# Side-chain swaps in a minibinder against a fungal glutaredoxin domain

## The starting design and its footprint

The starting design was a helical minibinder of 70 residues, modelled against a glutaredoxin domain-containing protein from leotiomyceta. The target sequence may represent only one domain of that protein.

Target: MFILRRLFQTAALPEAMAAAKTKAQQIIDENGVAVFSKSYCPYCNATKRLLDSVGAKYYVLELDQVSDGSEIQSALEEMTGQRTVPNVFINRKHIGGNSDVQARKDDLKDLLAEAGAI

Starting design: QSYSEREAAALTREELEEFAAQAEKILEKRRKAKGLSEGEFEEFIRSNPKSDESDAYEHYRALKRVLASQ

In silico complex, binder last:
């Protein structure tokens, strides 16, 4: 059956990748700060702590806790060149991982204000 | 330096110790959930370089390396 065949295929399917790209882009577009994360990742925790410390509003998607997380991670890699988490976007711009966000401490509040996240 | 080591270098010593302990517990929990010995788990990680377990293992190793360098 056609639907059953699609359920057994990997994230390499063009339709699954297109859906994952659409979902990733919607999250990026709809949130001033988007953090693609995994619940076990210490660098993700460090990023969240920094954002919390400045009172930022941010959206988190825990890729290890959603059924399409693998597809979304692959889509993010195709879109940005970065497969790793945290994968952070502020004001629709790709910032990078934890070290990239930490390196922006001096202008982080300005970036967040511009994004409407503080 | 690997991406994970660069990320670990951005952490405080307290964060390194805390996160390394958390990572170790997570790896042990995942290994036991799969019913694998330590050697079998290492083979699983080698054979599955894009798995959550491979990512968690890389984070753990990076944290331990940076912590040991202090």
């Amino acid at each position: 059956m056609f639907i059953l065949r699609r359920l057994f295929q990997t994230a390499a399917l063009p339709e699954a990748m297109a859906a994952a790209k659409t979902k990733a882009q919607q999250i990026i577009d709809e949130n001033g700060v988007a953090v693609f994360s995994k619940s076990y990742c210490p660098y993700c925790n460090a990023t969240k702590r920094l954002l919390d410390s400045v009172g930022a509003k941010y959206y988190v998607l825990e890729l290890d806790q959603v059924s399409d997380g693998s597809e979304i991670q692959s889509a993010l890699e195709e879109m940005t060149g970065q497969r790793t988490v945290p994968n952070v976007f502020i004001n629709r711009k790709h910032i990078g991982g934890n070290s990239d966000v930490q390196a922006r401490k001096d202008d982080l509040k300005d970036l967040l204000a511009e994004a409407g996240a503080i | 330096q690997s991406y994970s080591e660069r990320e670990a270098a951005a952490l405080t010593r307290e964060e390194l110790e805390e996160f390394a302990a958390q990572a170790e517990k997570i790896l042990e929990k995942r290994r036991k959930a799969k019913g694998l010995s330590e050697g079998e788990f290492e083979e699983f990680i080698r054979s599955n370089p894009k798995s959550d377990e491979s990512d968690a293992y890389e984070h753990y190793r990076a944290l331990k390396r940076v912590l040991a360098s202090q």

Binder helix 1 lay against target residues Y43, T84, N98 and S99. From helix 2, binder F19 rested on target P42, N45 and R49, while binder E15 and E18 formed salt bridges with the same arginine. Binder I26, together with D52 and A56 of helix 4, gathered around target Y40, and binder D52 and D55 paired with target K38.

All structures and changes in binding described here came from computation, not from experiment. Each mutant was built on and compared with the baseline, meaning the best design up to that point, and every swap refers to a binder position.

## Contacts along the rim and around target Y43

K50R produced essentially unaltered predicted binding. The original loop lysine sat near target R83, a residue of like charge. Arginine added packing against R83 but preserved the pairing of positive charges, and the swap was not retained.

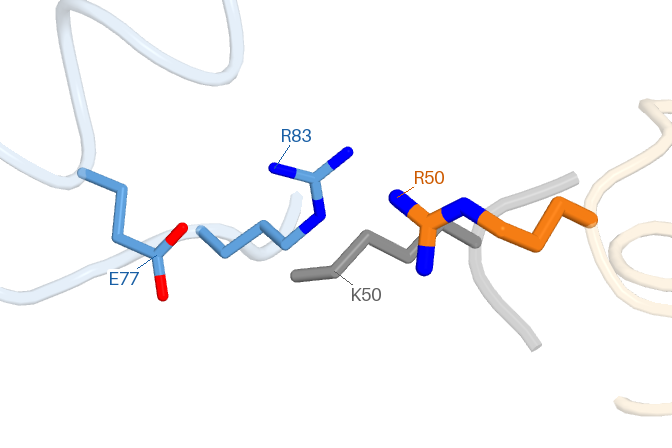
K50R near target E77 and R83, with the old side chain in gray, the new one in orange and target residues in blue. Each close-up shows one of several predicted models, with close polar atoms joined by dashes; the text goes by what most predictions agree on, which may be fewer bonds.

The E7N mutant, set against the baseline, was a weaker predicted binder. In helix 1, the glutamate had lain against target Y43, N98 and S99, hydrogen bonding to the N98 and S99 backbone and to the S99 side chain. With asparagine the complex could not be placed reliably, so a loss of reach by the shorter side chain is only a possible explanation.

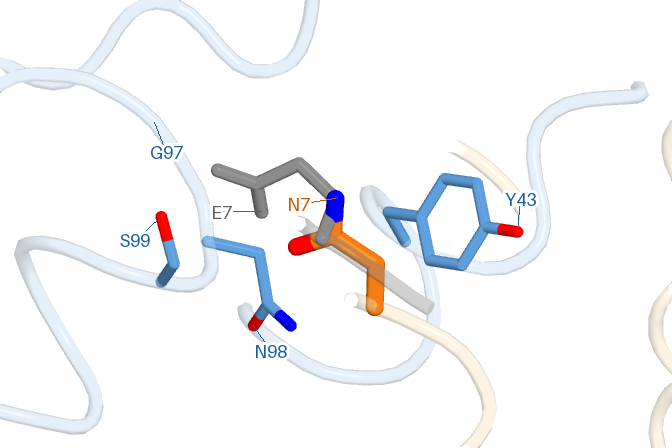
E7N with target Y43, G97, N98 and S99.

According to the model, H59W probably left recognition of the target intact. The helix 4 histidine touched target C41 and Y43, and the larger tryptophan also reached Y40 and V85. The broader contact brought no evident benefit, and histidine was kept.

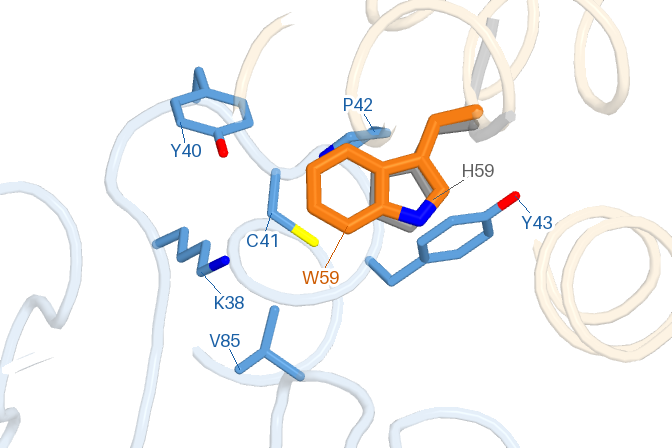
H59W among target K38, Y40, C41, P42, Y43 and V85.

Y3F gave much the same computed binding as the baseline. This helix 1 ring stayed on target T84 and additionally met Q82, while binder F19 gained contact with target Y43. Meanwhile, binder S4, A10 and E18 lost their links to target Y43, S99 and R49, respectively. Gains and losses may have cancelled, and tyrosine remained.

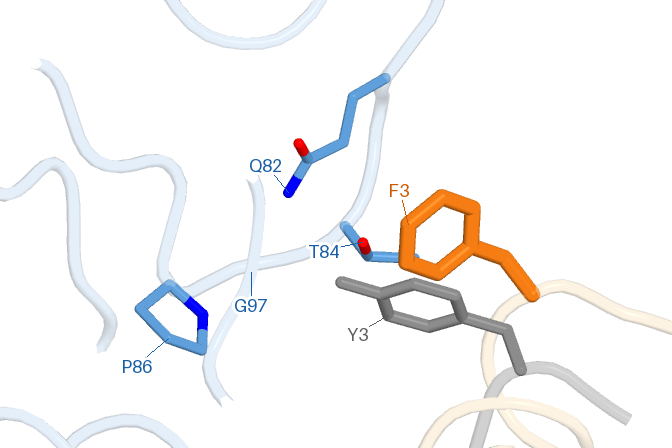
Y3F beside target Q82, T84, P86 and G97.

The E7R mutant was predicted to be equivalent to the baseline. Arginine kept the contact with target Y43 but gave up the hydrogen bonds to N98 and S99, and the binder shifted. Binder R30 now paired with target D64, and the binder's A8 backbone and D55 hydrogen bonded to target Y43 and Y40, respectively. Binder A10 parted from target S99, and binder D55 from target K38. The new contacts may have compensated in a way that asparagine did not allow, but the swap was not adopted.

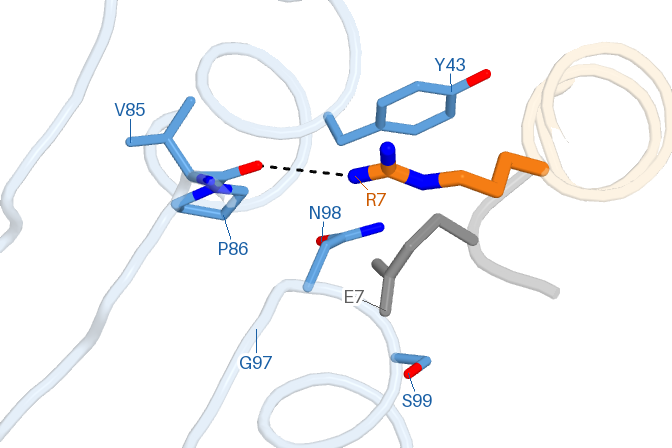
E7R with target Y43, V85, P86, G97, N98 and S99.

## The target surface from K38 to R49

In the model, I26F probably had little effect on recognition. Either side chain at this helix 2 position leaned on target Y40. Binder D55 gained packing and a hydrogen bond with that tyrosine, while binder D52 lost its salt bridge to target K38. Isoleucine was retained.

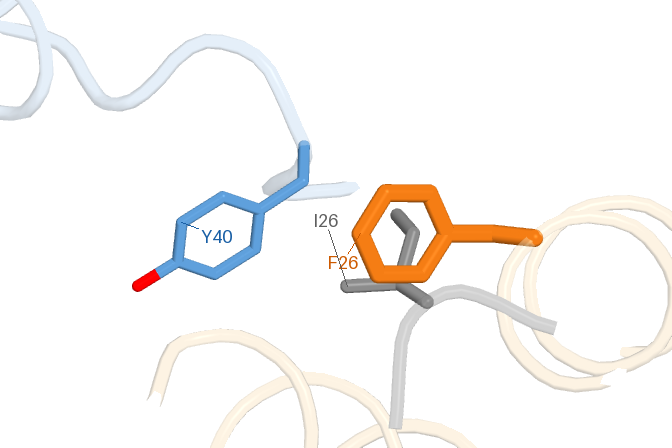
I26F next to target Y40.

What F19Q produced was far weaker predicted binding. The phenylalanine had extended from helix 2 across target P42, N45 and R49, whereas the mutant yielded no dependable arrangement of the two chains. A flat, nonpolar ring suits a proline and the aliphatic stem of an arginine, and flexible, polar glutamine presumably could not supply that anchor.

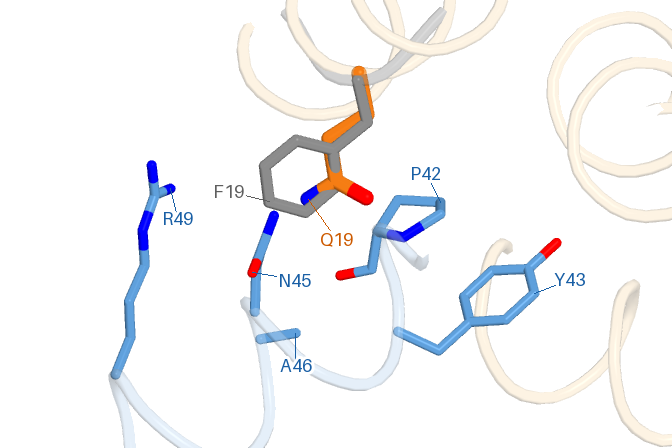
F19Q, laid onto the earlier design's pose, with target P42, Y43, N45, A46 and R49.

The double mutant carrying S4A and D55E matched the baseline in predicted binding. Position 4 in helix 1 still hydrogen bonded to target Y43 through its backbone, which requires no serine hydroxyl. In helix 4, glutamate preserved the salt bridge to target K38 and added a hydrogen bond to target Q73. Neither swap was taken forward from this mutant.

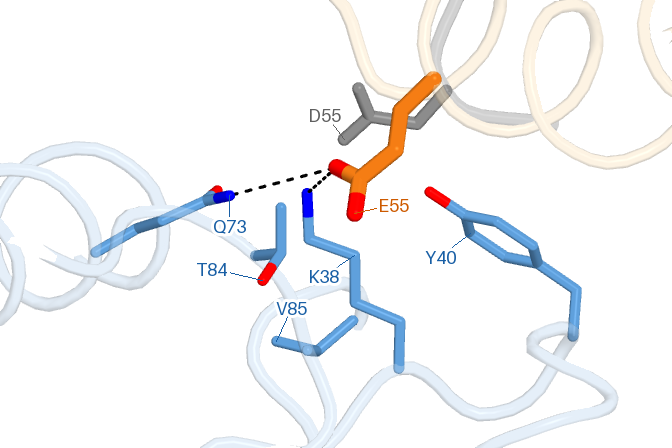
D55E with target K38, Y40, Q73, T84 and V85.

Per the model, Q22E probably enhanced recognition of the target. Its own contacts did not explain this, since glutamine and glutamate alike only grazed target N45 from helix 2. Elsewhere, binder Y3 gained a hydrogen bond to the target V85 backbone, binder S4 settled against target Y43, and binder E7 lost both its proximity to acidic target D100 and its bond to the N98 backbone. Binder D52 lost its salt bridge to target K38 and approached acidic D64. The benefit may have been indirect, and this mutant became the baseline.

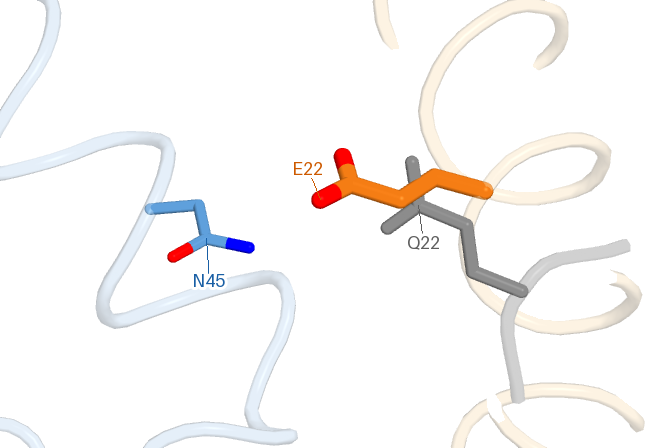
Q22E beside target N45.

A23L resulted in far tighter predicted binding. The helix 2 alanine had made no consistent contact, whereas leucine reached target Y40 and P42. Its branched, nonpolar side chain probably filled vacant space against these rings, joining the patches covered by binder F19 and I26 on the same helical face. The swap joined Q22E in the baseline.

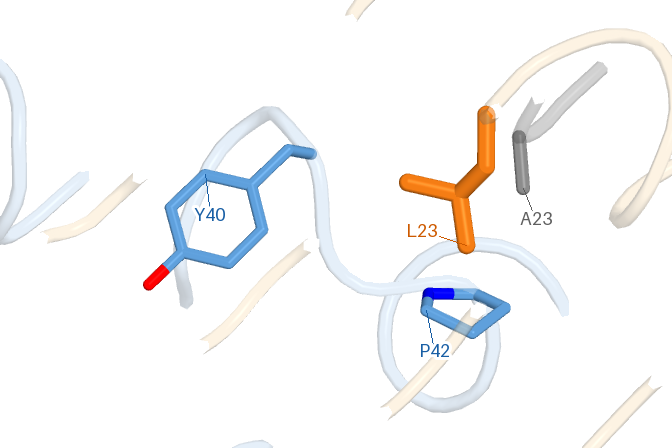
A23L with target Y40 and P42.

## Outlying positions and the contact with target T84

Compared with this baseline, the S69A mutant was an equivalent binder in the prediction. Neither serine nor alanine engaged the target consistently from the end of helix 4, and the swap was dropped.

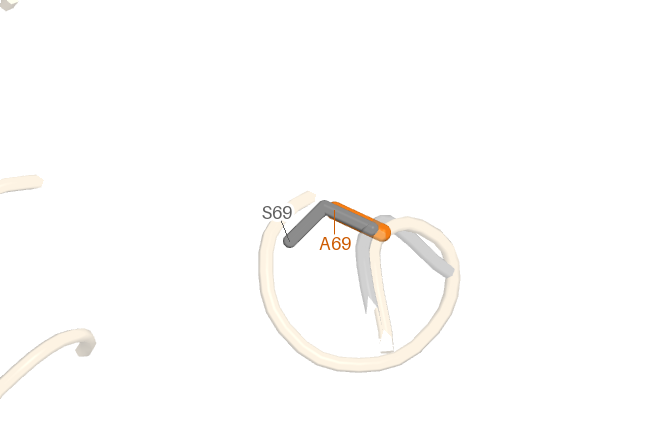
S69A, with no target residue close enough to be drawn.

The model indicated that Y3T probably impaired recognition. Threonine still touched target T84, but binder S4 lost its side-chain hydrogen bond and packing with target Y43, and binder A8 also lost contact with that ring. A large aromatic residue at position 3 may help seat helix 1 in a way that a small, branched one cannot. Tyrosine stayed.

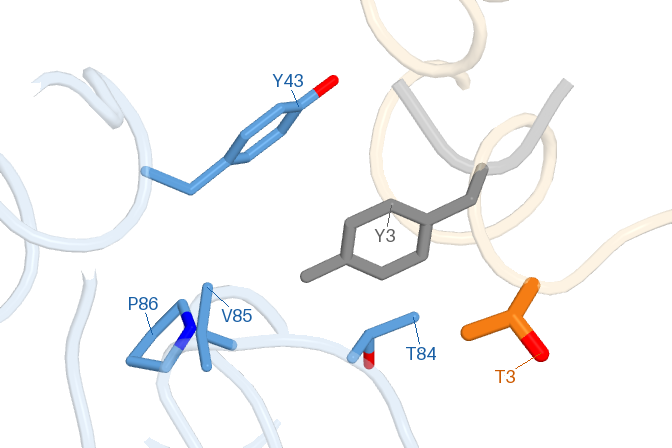
Y3T with target Y43, T84, V85 and P86.

K29E left computed binding about where it was. Position 29 had no lasting contact with the target before or after the charge reversal, which probably accounts for the tolerance. The baseline was unchanged.

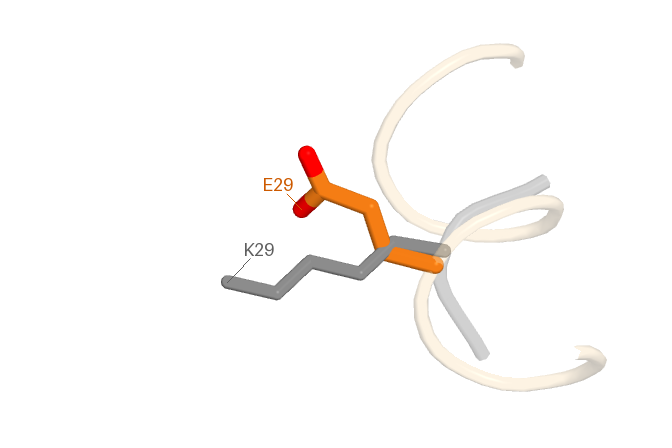
K29E, with no target residue near enough to appear.

## Helix 4 and helix 1 along the target loops

The mutant combining E17I and D55E, set against the baseline, was a stronger predicted binder. Position 17 in helix 2 had no regular target contact with either side chain. Binder D55 had by now been packing and hydrogen bonding with target Y40, and glutamate kept these interactions while adding a salt bridge to target K38. Its extra reach is a plausible explanation, but the swaps were not separated, and D55E had brought no gain alongside S4A in an earlier background. Both E17I and D55E entered the baseline.

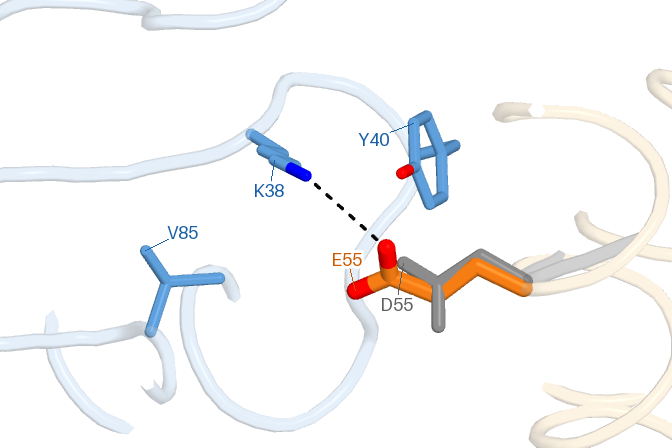
D55E with target K38, Y40 and V85.

By the model's estimate, E55K probably weakened recognition. Lysine still lay against target Y40 but lost the hydrogen bond to it and the salt bridge to K38, and binder S4 lost a hydrogen bond to target Y43. The result was consistent with a preference for an acid beside the target lysine, and glutamate was kept.

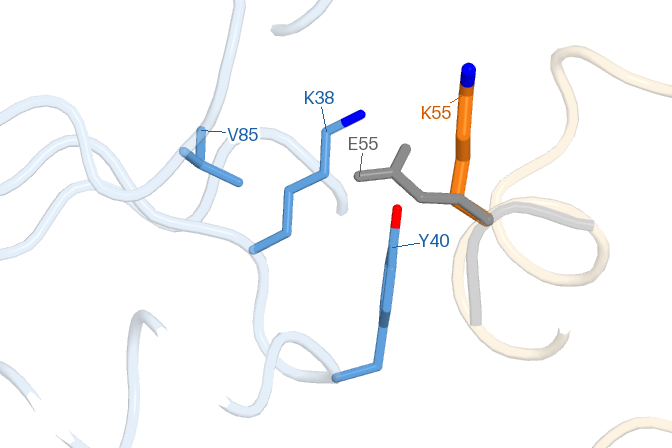
E55K beside target K38, Y40 and V85.

E55L led to far weaker predicted binding. Leucine likewise retained only the packing on target Y40. Binder S4 again lost a hydrogen bond to target Y43, and binder A8 also lost touch with that residue. Because neutral leucine cost more than positive lysine, charge alone seems an insufficient explanation, and the site may also favor a long, flexible side chain with a polar tip.

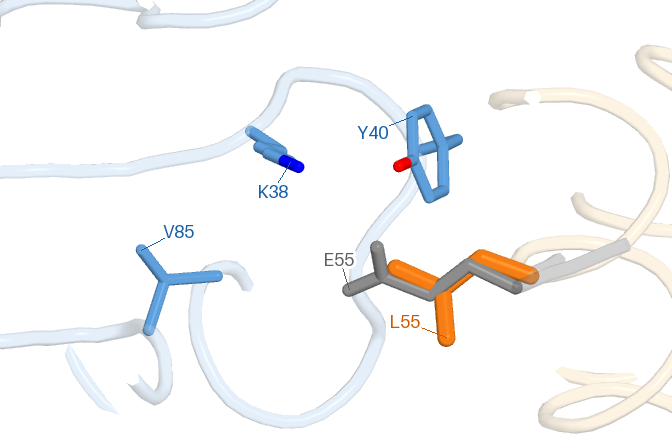
E55L with target K38, Y40 and V85.

Relative to the baseline, the D52E mutant was a weaker modelled binder. Glutamate remained against target Y40 and near the like charge of D64, but lacked the hydrogen bond that aspartate made to Y40. The additional methylene probably carried the carboxylate out of position, and aspartate was retained.

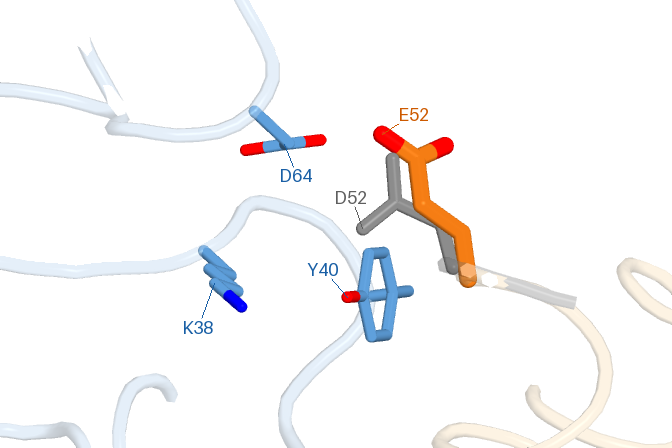
D52E with target K38, Y40 and D64.

As modelled, L63I probably preserved recognition. The helix 4 leucine had rested on target P42, whereas isoleucine only brushed Y43. Binder F19 gained contact with target Y43, binder Y3 and S4 lost their hydrogen bonds to the target, and binder E7 and K50 drew near like charges. These mostly unfavorable changes did not account for the neutral outcome, and leucine was kept.

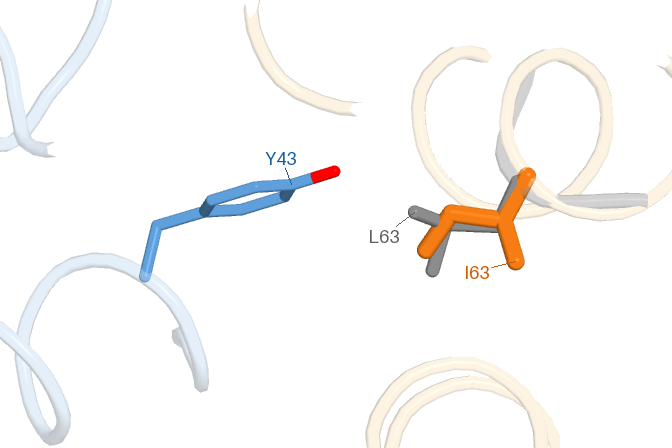
L63I near target Y43, with the old binder laid onto the new pose.

Y3F, repeated on the current baseline, produced weaker predicted binding. Phenylalanine maintained the contact with target T84 but lost the hydrogen bond to the V85 backbone. That bond had been absent from the starting design, which may explain why removing the hydroxyl was tolerated there. The swap was rejected.

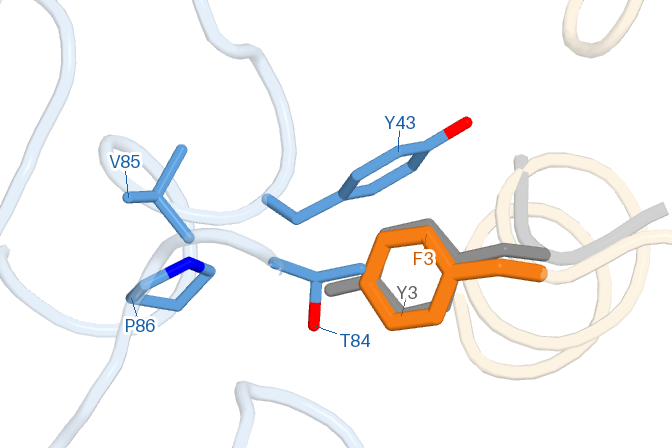
Y3F with target Y43, T84, V85 and P86.

## The interface as a whole

The best design carried E17I, Q22E, A23L and D55E. Its interface was modelled with confidence, and its predicted binding was far better than that of the starting design.

Final design: QSYSEREAAALTREELIEFAAELEKILEKRRKAKGLSEGEFEEFIRSNPKSDESEAYEHYRALKRVLASQ

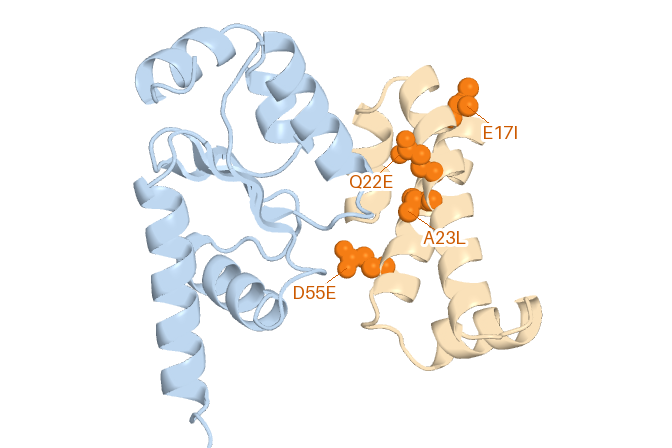
The whole final complex, with the target in pale blue, the binder in pale orange and side chains that differ from the start as orange spheres.

The predictions favored, above all, nonpolar coverage of target Y40, P42 and the adjoining helix, provided by an aromatic residue at binder position 19, leucine at 23 and either isoleucine or phenylalanine at 26. Beside this patch they favored acids of suitable length: glutamate at binder position 55 for target K38 and Y40, and aspartate at 52 for the hydrogen bond to Y40. Glutamate at 22 also helped, for reasons that remained unclear, and binder E18 paired with target R49. In helix 1, they favored tyrosine at position 3 and a long side chain at 7 that could reach target Y43.

The predictions argued against trading the ring at binder position 19 for a polar amide, replacing the acid at 55 with a basic or especially a nonpolar residue, lengthening the acid at 52, shortening residue 3 or 7, and removing the Y3 hydroxyl once it had a partner. Extra bulk at 26 or 59 and lone swaps at the outlying positions 29 and 69 offered no predicted advantage.